# Swaps in a minibinder against a Lactobacillus TetR-like protein

The target is a TetR-like C-terminal domain-containing protein from Lactobacillus.

Target sequence: MSNETIEKLFYQILIKIRDNKLFYLNMLMITKEPREFYSTLRKEIAHAIELYMRPRGSFSVRQVEVISNGIYAIIFNWILNDCKPDIRDVYQSINLLLEHLESNTKTLKK

Starting binder sequence: PEELLGLPPTREYEVKMDTGSTIRIKEYRLPDGTIRYVFEYTNLFGEIHYEVIEAESEEEASEKMFEVLERFHERALAEAKQ

Structure prediction before any mutation:
């Protein structure tokens, strides 16, 4: 799966949230664990992360959890800030976390 | 006798959607430990649709609740385009 395809998946997620920000804000407000991302989008984000990881080798459960929580926090704070800044800036933050995960797993095969 | 027919909800929520439809959600804690959610979806035309879910844990309840909300949201989007 190319990085362009993963970027497309995350943009689709972010556009869906922005275009329906009242719904997603309300869902955030009714969760009993407001720091966790919405369960309705959790599967989509997990799927995008899995597609990112599959061609890049194995990742530990802890690594996946840390990066996932970072992505959820970025999106959570974005929703609370009226979906600002623009989607490009939000994805740039998400991509930085994904690149950190990739960098940690690109230990030399040697 | 009506008190014997039902428990008061432990929580109530109202979700207003960007399309104008609404979802009212009532949470119940049953004596056997079951968590029940009753959803009342009122569409743009004033028609009311109900859905009920039950769960045995907080995690299951949360997952089922948000799945229902997503389905009603997609329904609301589809109805708004008609």
């Amino acid at each position: 799966m190319s990085n362009e395809t993963i970027e497309k998946l995350f943009y689709q997620i972010l556009i869906k949230i922005r275009d329906n920000k009242l719904f997603y804000l309300n869902m955030l407000m009714i969760t009993k664990e407001p720091r966790e991302f919405y369960s309705t989008l959790r599967k989509e984000i997990a799927h995008a992360i899995e597609l990112y990881m599959r061609p890049r080798g194995s990742f530990s459960v802890r690594q996946v959890e840390v990066i996932s929580n970072g992505i959820y926090a970025i999106i959570f704070n974005w929703i609370l800030n009226d979906c600002k800044p623009d989607i490009r800036d939000v994805y740039q933050s998400i991509n930085l976390l994904l690149e950190h995960l990739e960098s940690n797993t690109k230990t030399l095969k040697k | 006798p009506e008190e014997l027919l039902g428990l008061p909800p432990t929580r109530e929520y109202e979700v207003k959607m960007d399309t104008g439809s609404t979802i009212r959600i009532k949470e119940y804690r049953l004596p056997d430990g079951t968590i029940r959610y009753v959803f009342e979806y009122t569409n743009l035309f004033g028609e009311i649709h109900y859905e009920v879910i039950e769960a045995e844990s907080e995690e299951e309840a949360s997952e089922k609740m948000f799945e229902v909300l997503e389905r009603f949201h997609e329904r609301a989007l589809a109805e708004a385009k008609q």

All structures and binding outcomes here are computed predictions, and none has been measured.

## 1. H73N

Relative to the starting design, which is the first template, H73N is predicted to bind worse. His73, in the binder's helix, hydrogen-bonds to target Asn20 and rests against both it and Phe23. With the smaller asparagine, the candidate has no reliable bound pose, suggesting that the ring's packing matters in this setting.

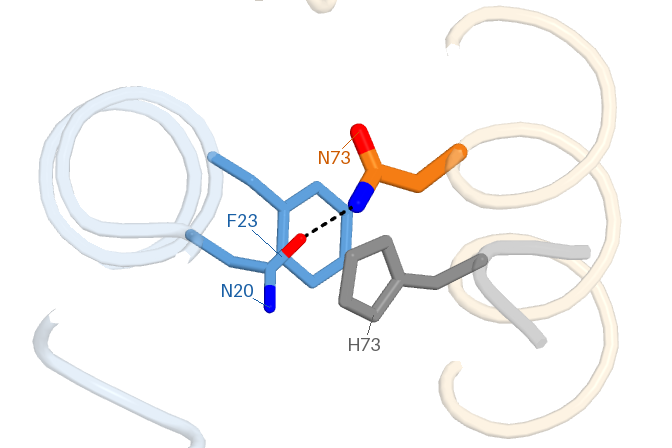
H73N beside target Asn20 and Phe23, with the old side chain in gray, the new one in orange and target residues in blue. These views use one predicted model apiece and draw its polar contacts as dashes; the discussion ignores those that don't recur across predictions.

## 2. E27Q+R29Q+E63F+F66R

With these four swaps, predicted binding weakens. In the template, binder Glu27 and Glu63 form salt bridges with target Lys32 and Lys43, respectively, while binder Arg29 sits near the like-charged Lys32. Binder Phe66 lies against target Met27, Ile30 and Thr40. The candidate cannot be placed with confidence. Removing the acids and putting a charge on a largely nonpolar patch are both plausible causes.

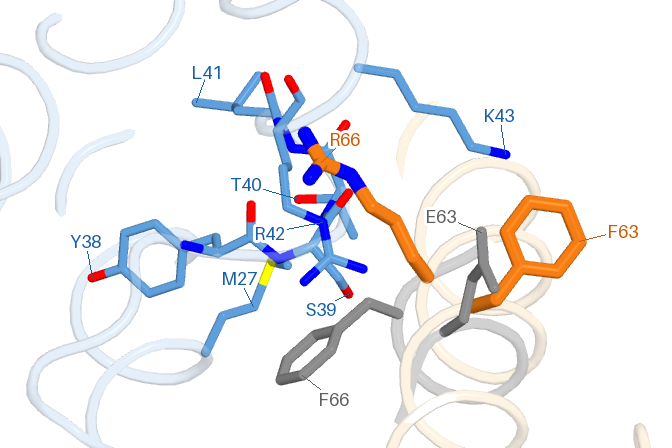
F66R and E63F, laid onto the template's pose, near target Met27, Tyr38, Thr40 and Lys43.

## 3. M17L+I25M+E58D+E74G

The modelled affinity of this candidate, set against the template, comes out about even. Binder Leu17 keeps methionine's contact with target Phe23. Binder position 25 loses a faint touch on target Ile30, Asp58 gives up the salt bridge to target Lys32, and position 74 has no lasting contact either way. New hydrogen bonds from binder Tyr13 to target Asn26 and from binder Glu70 to target Thr40 may offset the losses. The swaps are not kept.

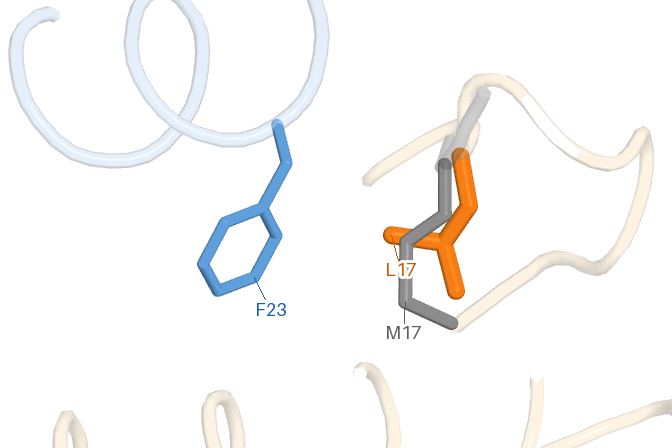
M17L beside target Phe23.

## 4. R11K+E58D+E63Y+L77D

As a result of these swaps, computed affinity decreases. In the template, binder Arg11 and Glu58 contact target Lys32, binder Glu63 pairs with target Lys43, and binder Leu77 grazes target Asn20. No dependable pose emerges afterward. Loss of Glu63 is shared with candidate 2, but neither candidate isolates it.

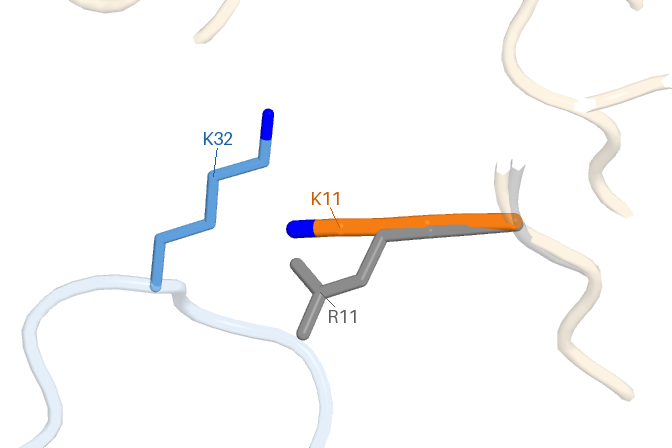
R11K, laid onto the template's pose, near target Lys32.

## 5. E58M

Relative to the template, E58M is expected to bind worse. Methionine cannot form the salt bridge that binder Glu58 makes with target Lys32, and the pose becomes uncertain. Since aspartate loses that bridge in candidate 3 at no net cost, negative charge or polarity here may matter more than the bridge itself.

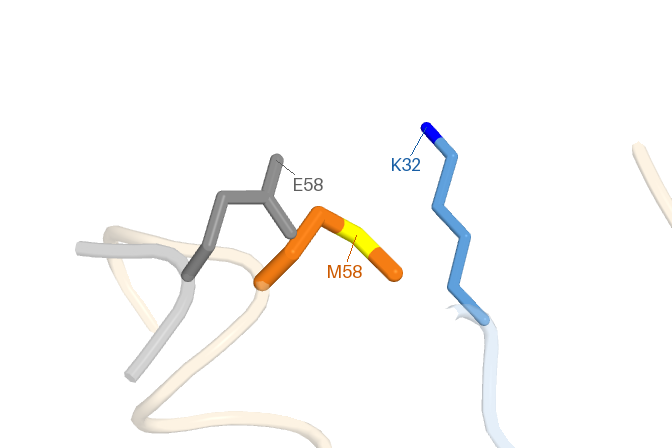
E58M beside target Lys32.

## 6. E70M

With E70M, modelled binding weakens. Glu70, on the binder's helix, forms a salt bridge with target Lys16 and leans on target Thr40. Methionine has similar reach but no charge, and the candidate finds no convincing pose, which points to a role for the carboxylate.

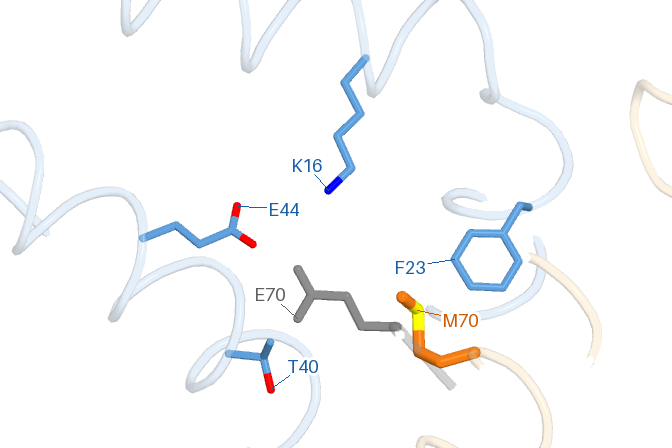
E70M among target Lys16, Phe23, Thr40 and Glu44.

## 7. R11Y+Y37W+E70G

Set against the template, this candidate's predicted affinity comes out behind. Binder Arg11 originally touches target Lys32, while binder Tyr37 has no persistent target contact. Glycine removes the Glu70 side chain that meets target Lys16 and Thr40. No pose is trustworthy, consistent with E70M, although the aromatic swaps may also contribute.

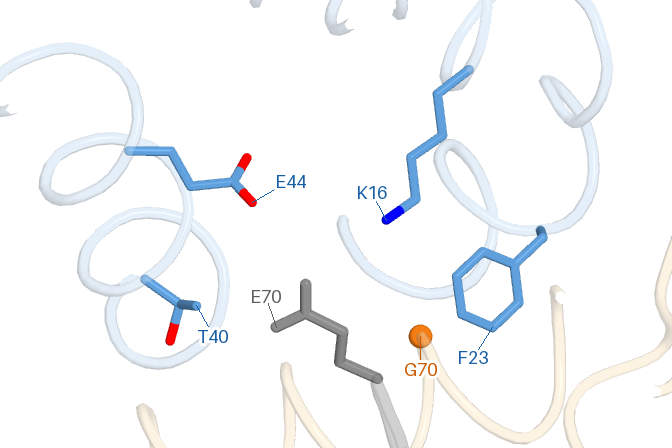
E70G among target Lys16, Phe23, Thr40 and Glu44.

## 8. K16N+L69A+H73N

As a result of these three swaps, predicted affinity increases, and the candidate becomes the template. Binder Asn16 keeps the backbone hydrogen bond to target Asn26, and binder Ala69 still meets target Phe23 and Met27. Binder Asn73 retains the hydrogen bond to target Asn20 and the contact with Phe23.

Elsewhere, binder Val15 gains contact with target Phe23, and binder Asp18 bonds to the backbone of target Lys21. Because H73N alone is unfavorable, its effect appears to depend on context. The smaller Ala69 may let the helix settle close enough to suit asparagine.

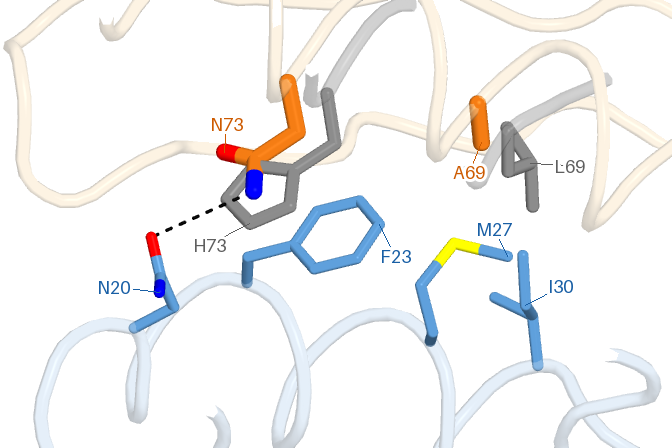
H73N and L69A near target Asn20, Phe23, Met27 and Ile30.

## 9. F66Q

Relative to the new template, F66Q is predicted to bind worse. Binder Phe66 here lies against target Met27, Tyr38 and Thr40. Glutamine still meets Met27 and Tyr38 and adds hydrogen bonds to the target backbone at Glu36, Tyr38 and Ser39. These bonds apparently do not compensate for the ring's broad nonpolar surface.

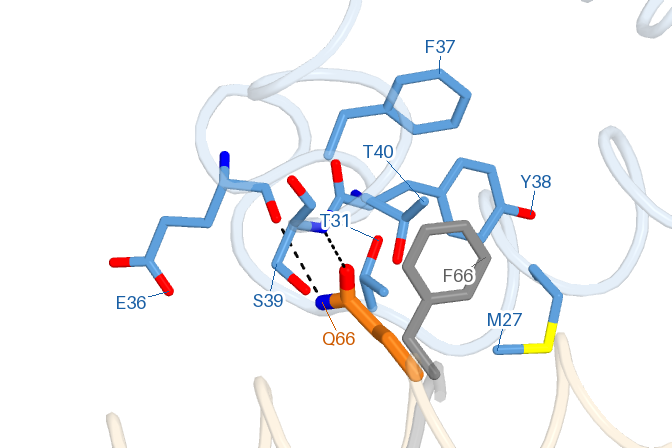
F66Q among target residues including Met27, Glu36, Tyr38, Ser39 and Thr40.

## 10. T10V+E54V+A55G+E59K

With these swaps, computed binding improves, and all four are carried forward. Binder Glu59 sits near the like-charged target Glu36, whereas Lys59 lies against target Tyr38. Binder strand positions 10, 54 and 55 make no stable target contact before or after, and binder Met65 loses contact with target Ile30. Relief of repulsion and new packing at position 59 offer the simplest explanation, though that swap is not isolated.

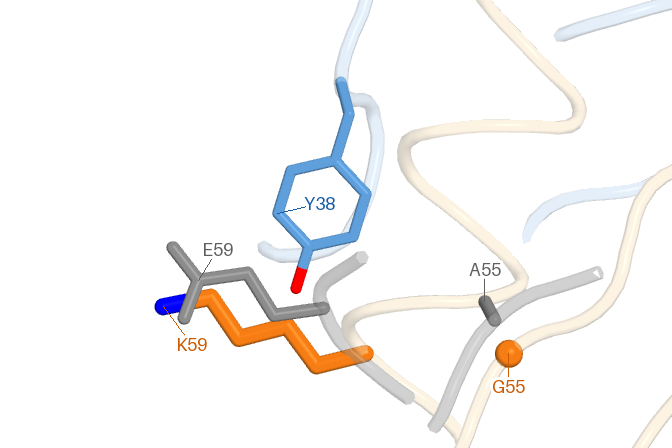
E59K and A55G, shown with target Tyr38.

## 11. E70M

The modelled affinity of the E70M candidate, set against the updated template, comes out behind. In this template, binder Glu70 touches target Phe23 and hydrogen-bonds to target Ser39 and Thr40, including the Thr40 backbone. Methionine offers only packing against target Phe23 and Tyr24. Glu70 has different partners than in the starting design, yet its polar contacts seem valuable in both.

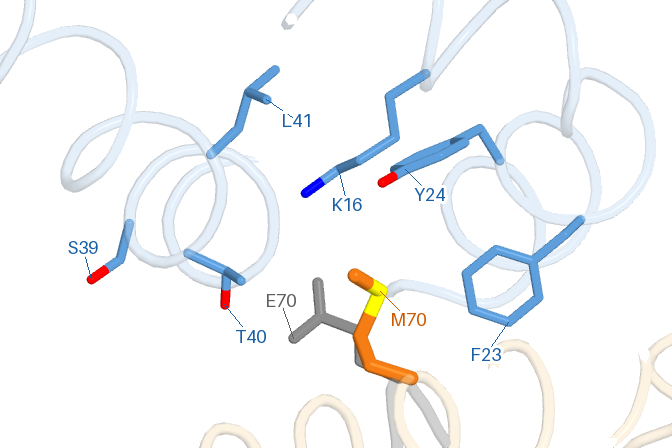
E70M near target Phe23, Tyr24, Ser39 and Thr40.

## 12. E58D

After E58D, predicted affinity roughly holds. Neither acid at binder position 58 makes a lasting target contact, so shortening the side chain while keeping its charge plausibly costs little. Binder Met65 regains target Ile30 without evident benefit, and the template is unchanged.

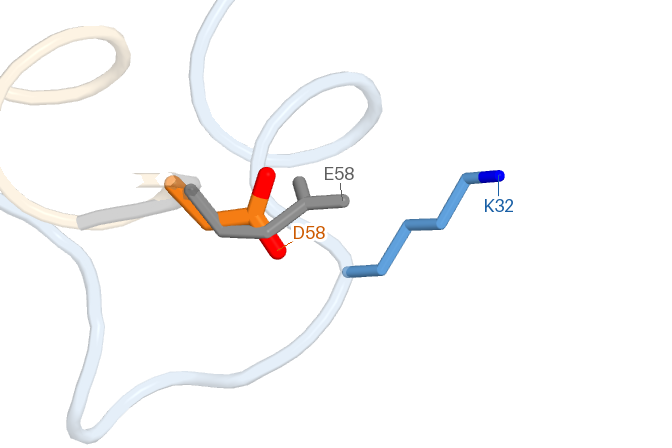
E58D, shown with target Lys32.

## 13. N16K+A69L+N73H

Relative to the template, this reversal of candidate 8 is expected to bind worse. Binder Lys16 keeps its backbone bond to target Asn26 but loses asparagine's contact with target Leu22. Binder Leu69 only brushes target Phe23 and Ile30, where alanine sits against Phe23 and Met27, and binder Val15 loses those same partners of alanine.

Binder His73 keeps the hydrogen bond to target Asn20 and adds packing there, and binder Met65 regains target Ile30. The pattern suggests that the larger side chains together hinder a close fit around target Phe23 and Met27.

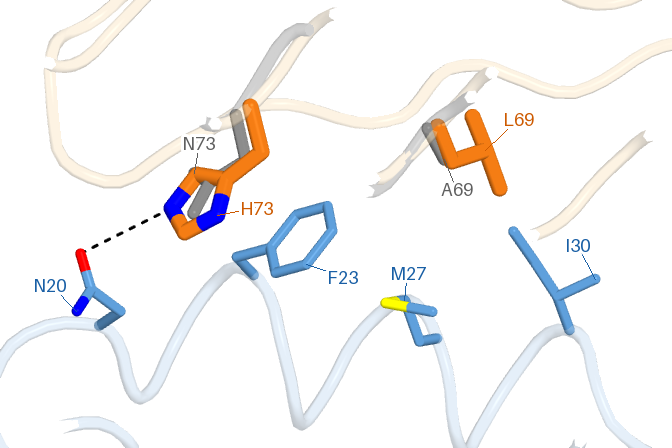
N73H and A69L near target Asn20, Phe23, Met27 and Ile30.

## 14. Y13M

With Y13M, predicted binding improves, and the swap joins the template. Both side chains, on the binder's first strand, rest against target Ile30. With methionine, binder Arg11 gains a hydrogen bond to the Ile30 backbone, and binder Met65 also reaches that residue. A flexible nonpolar chain may let these neighbors close in more easily than a rigid ring does.

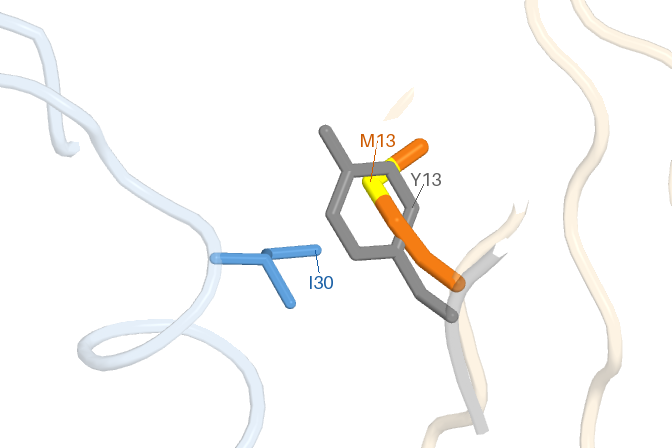
Y13M beside target Ile30.

## 15. N16K+M17P+K59E+E70M

Set against the template, this candidate's computed affinity comes out far behind. Binder position 16 loses target Leu22, and Pro17 grazes only Leu22 where methionine also brushes target Phe23. Binder Glu59 trades lysine's contact with target Tyr38 for a faint one with Arg42. Binder Met70 again meets target Phe23 and Tyr24 without the bonds to Ser39 and Thr40.

Binder Asp18 also loses target Asn20 and its bonds to the backbone of Lys21 and Leu22, perhaps because the adjacent proline distorts the chain. Binder Phe66 gains target Tyr24 and Thr40, but the combined losses seem to outweigh this.

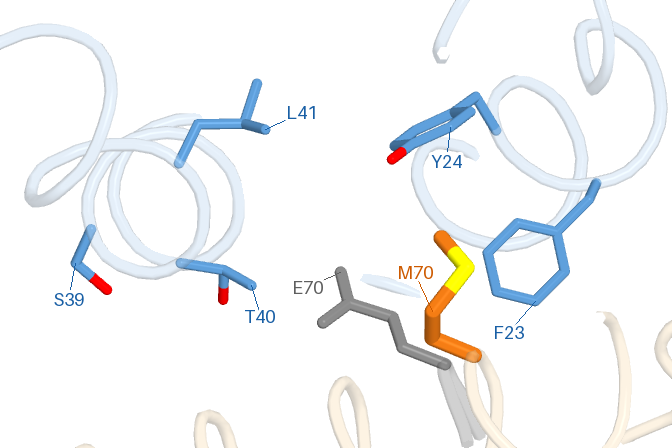
E70M among target Phe23, Tyr24, Ser39, Thr40 and Leu41.

## 16. R11A+E14P+F66Y+E74I

As a result of these swaps, predicted affinity decreases sharply. In the template, binder Arg11 bonds to the backbone of target Ile30, and binder Phe66 nestles among target Met27, Phe37, Tyr38 and Ser39. Binder Glu14 and Glu74 only skim target Asn26 and Lys16, respectively. The candidate has no reliable pose, so the cause is unresolved. Losing the arginine, placing proline in a strand and burying a hydroxyl could each contribute.

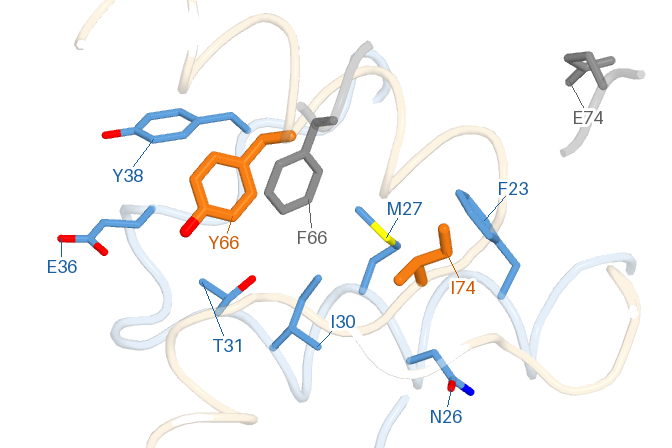
F66Y and E74I, laid onto the template's pose, with target residues including Phe23, Met27, Ile30 and Tyr38.

## The resulting design and what the predictions favor

Candidate 14 is the best overall and is predicted to bind far better than the starting design. It carries T10V+Y13M+K16N+E54V+A55G+E59K+L69A+H73N.

Final binder sequence: PEELLGLPPVREMEVNMDTGSTIRIKEYRLPDGTIRYVFEYTNLFGEIHYEVIVGESEKEASEKMFEVAERFNERALAEAKQ

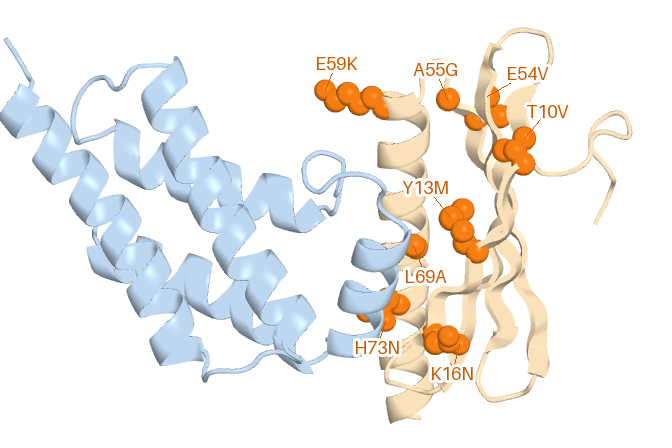
The final complex, with the target in pale blue, the binder in pale orange and side chains that differ from the start as orange spheres.

The predictions favor close nonpolar packing over target Phe23, Met27 and Ile30. The binder supplies this through Val15, Met65, a flexible Met13 and an aromatic Phe66 that also reaches the target loop around Tyr38. A small Ala69 is favored together with Asn16 and Asn73. Lysine appears preferable to glutamate at binder position 59, near target Glu36 and Tyr38, although that evidence comes from combined swaps.

Hydrogen bonds surround this patch. Binder Glu70 engages target Ser39 and Thr40, binder Asn73 engages target Asn20, and the binder backbone at position 16 meets target Asn26. Binder Asp18 holds the target backbone from Lys21 to Phe23, and binder Arg11 holds it at Ile30.

On the binder, the predictions argue against removing the carboxylate at position 70, trading the Phe66 ring for a polar chain and, at least in the starting design, replacing the acid at position 58 with methionine. Proline in the first strand also merits caution: it appears in both of the largest predicted losses, though never alone.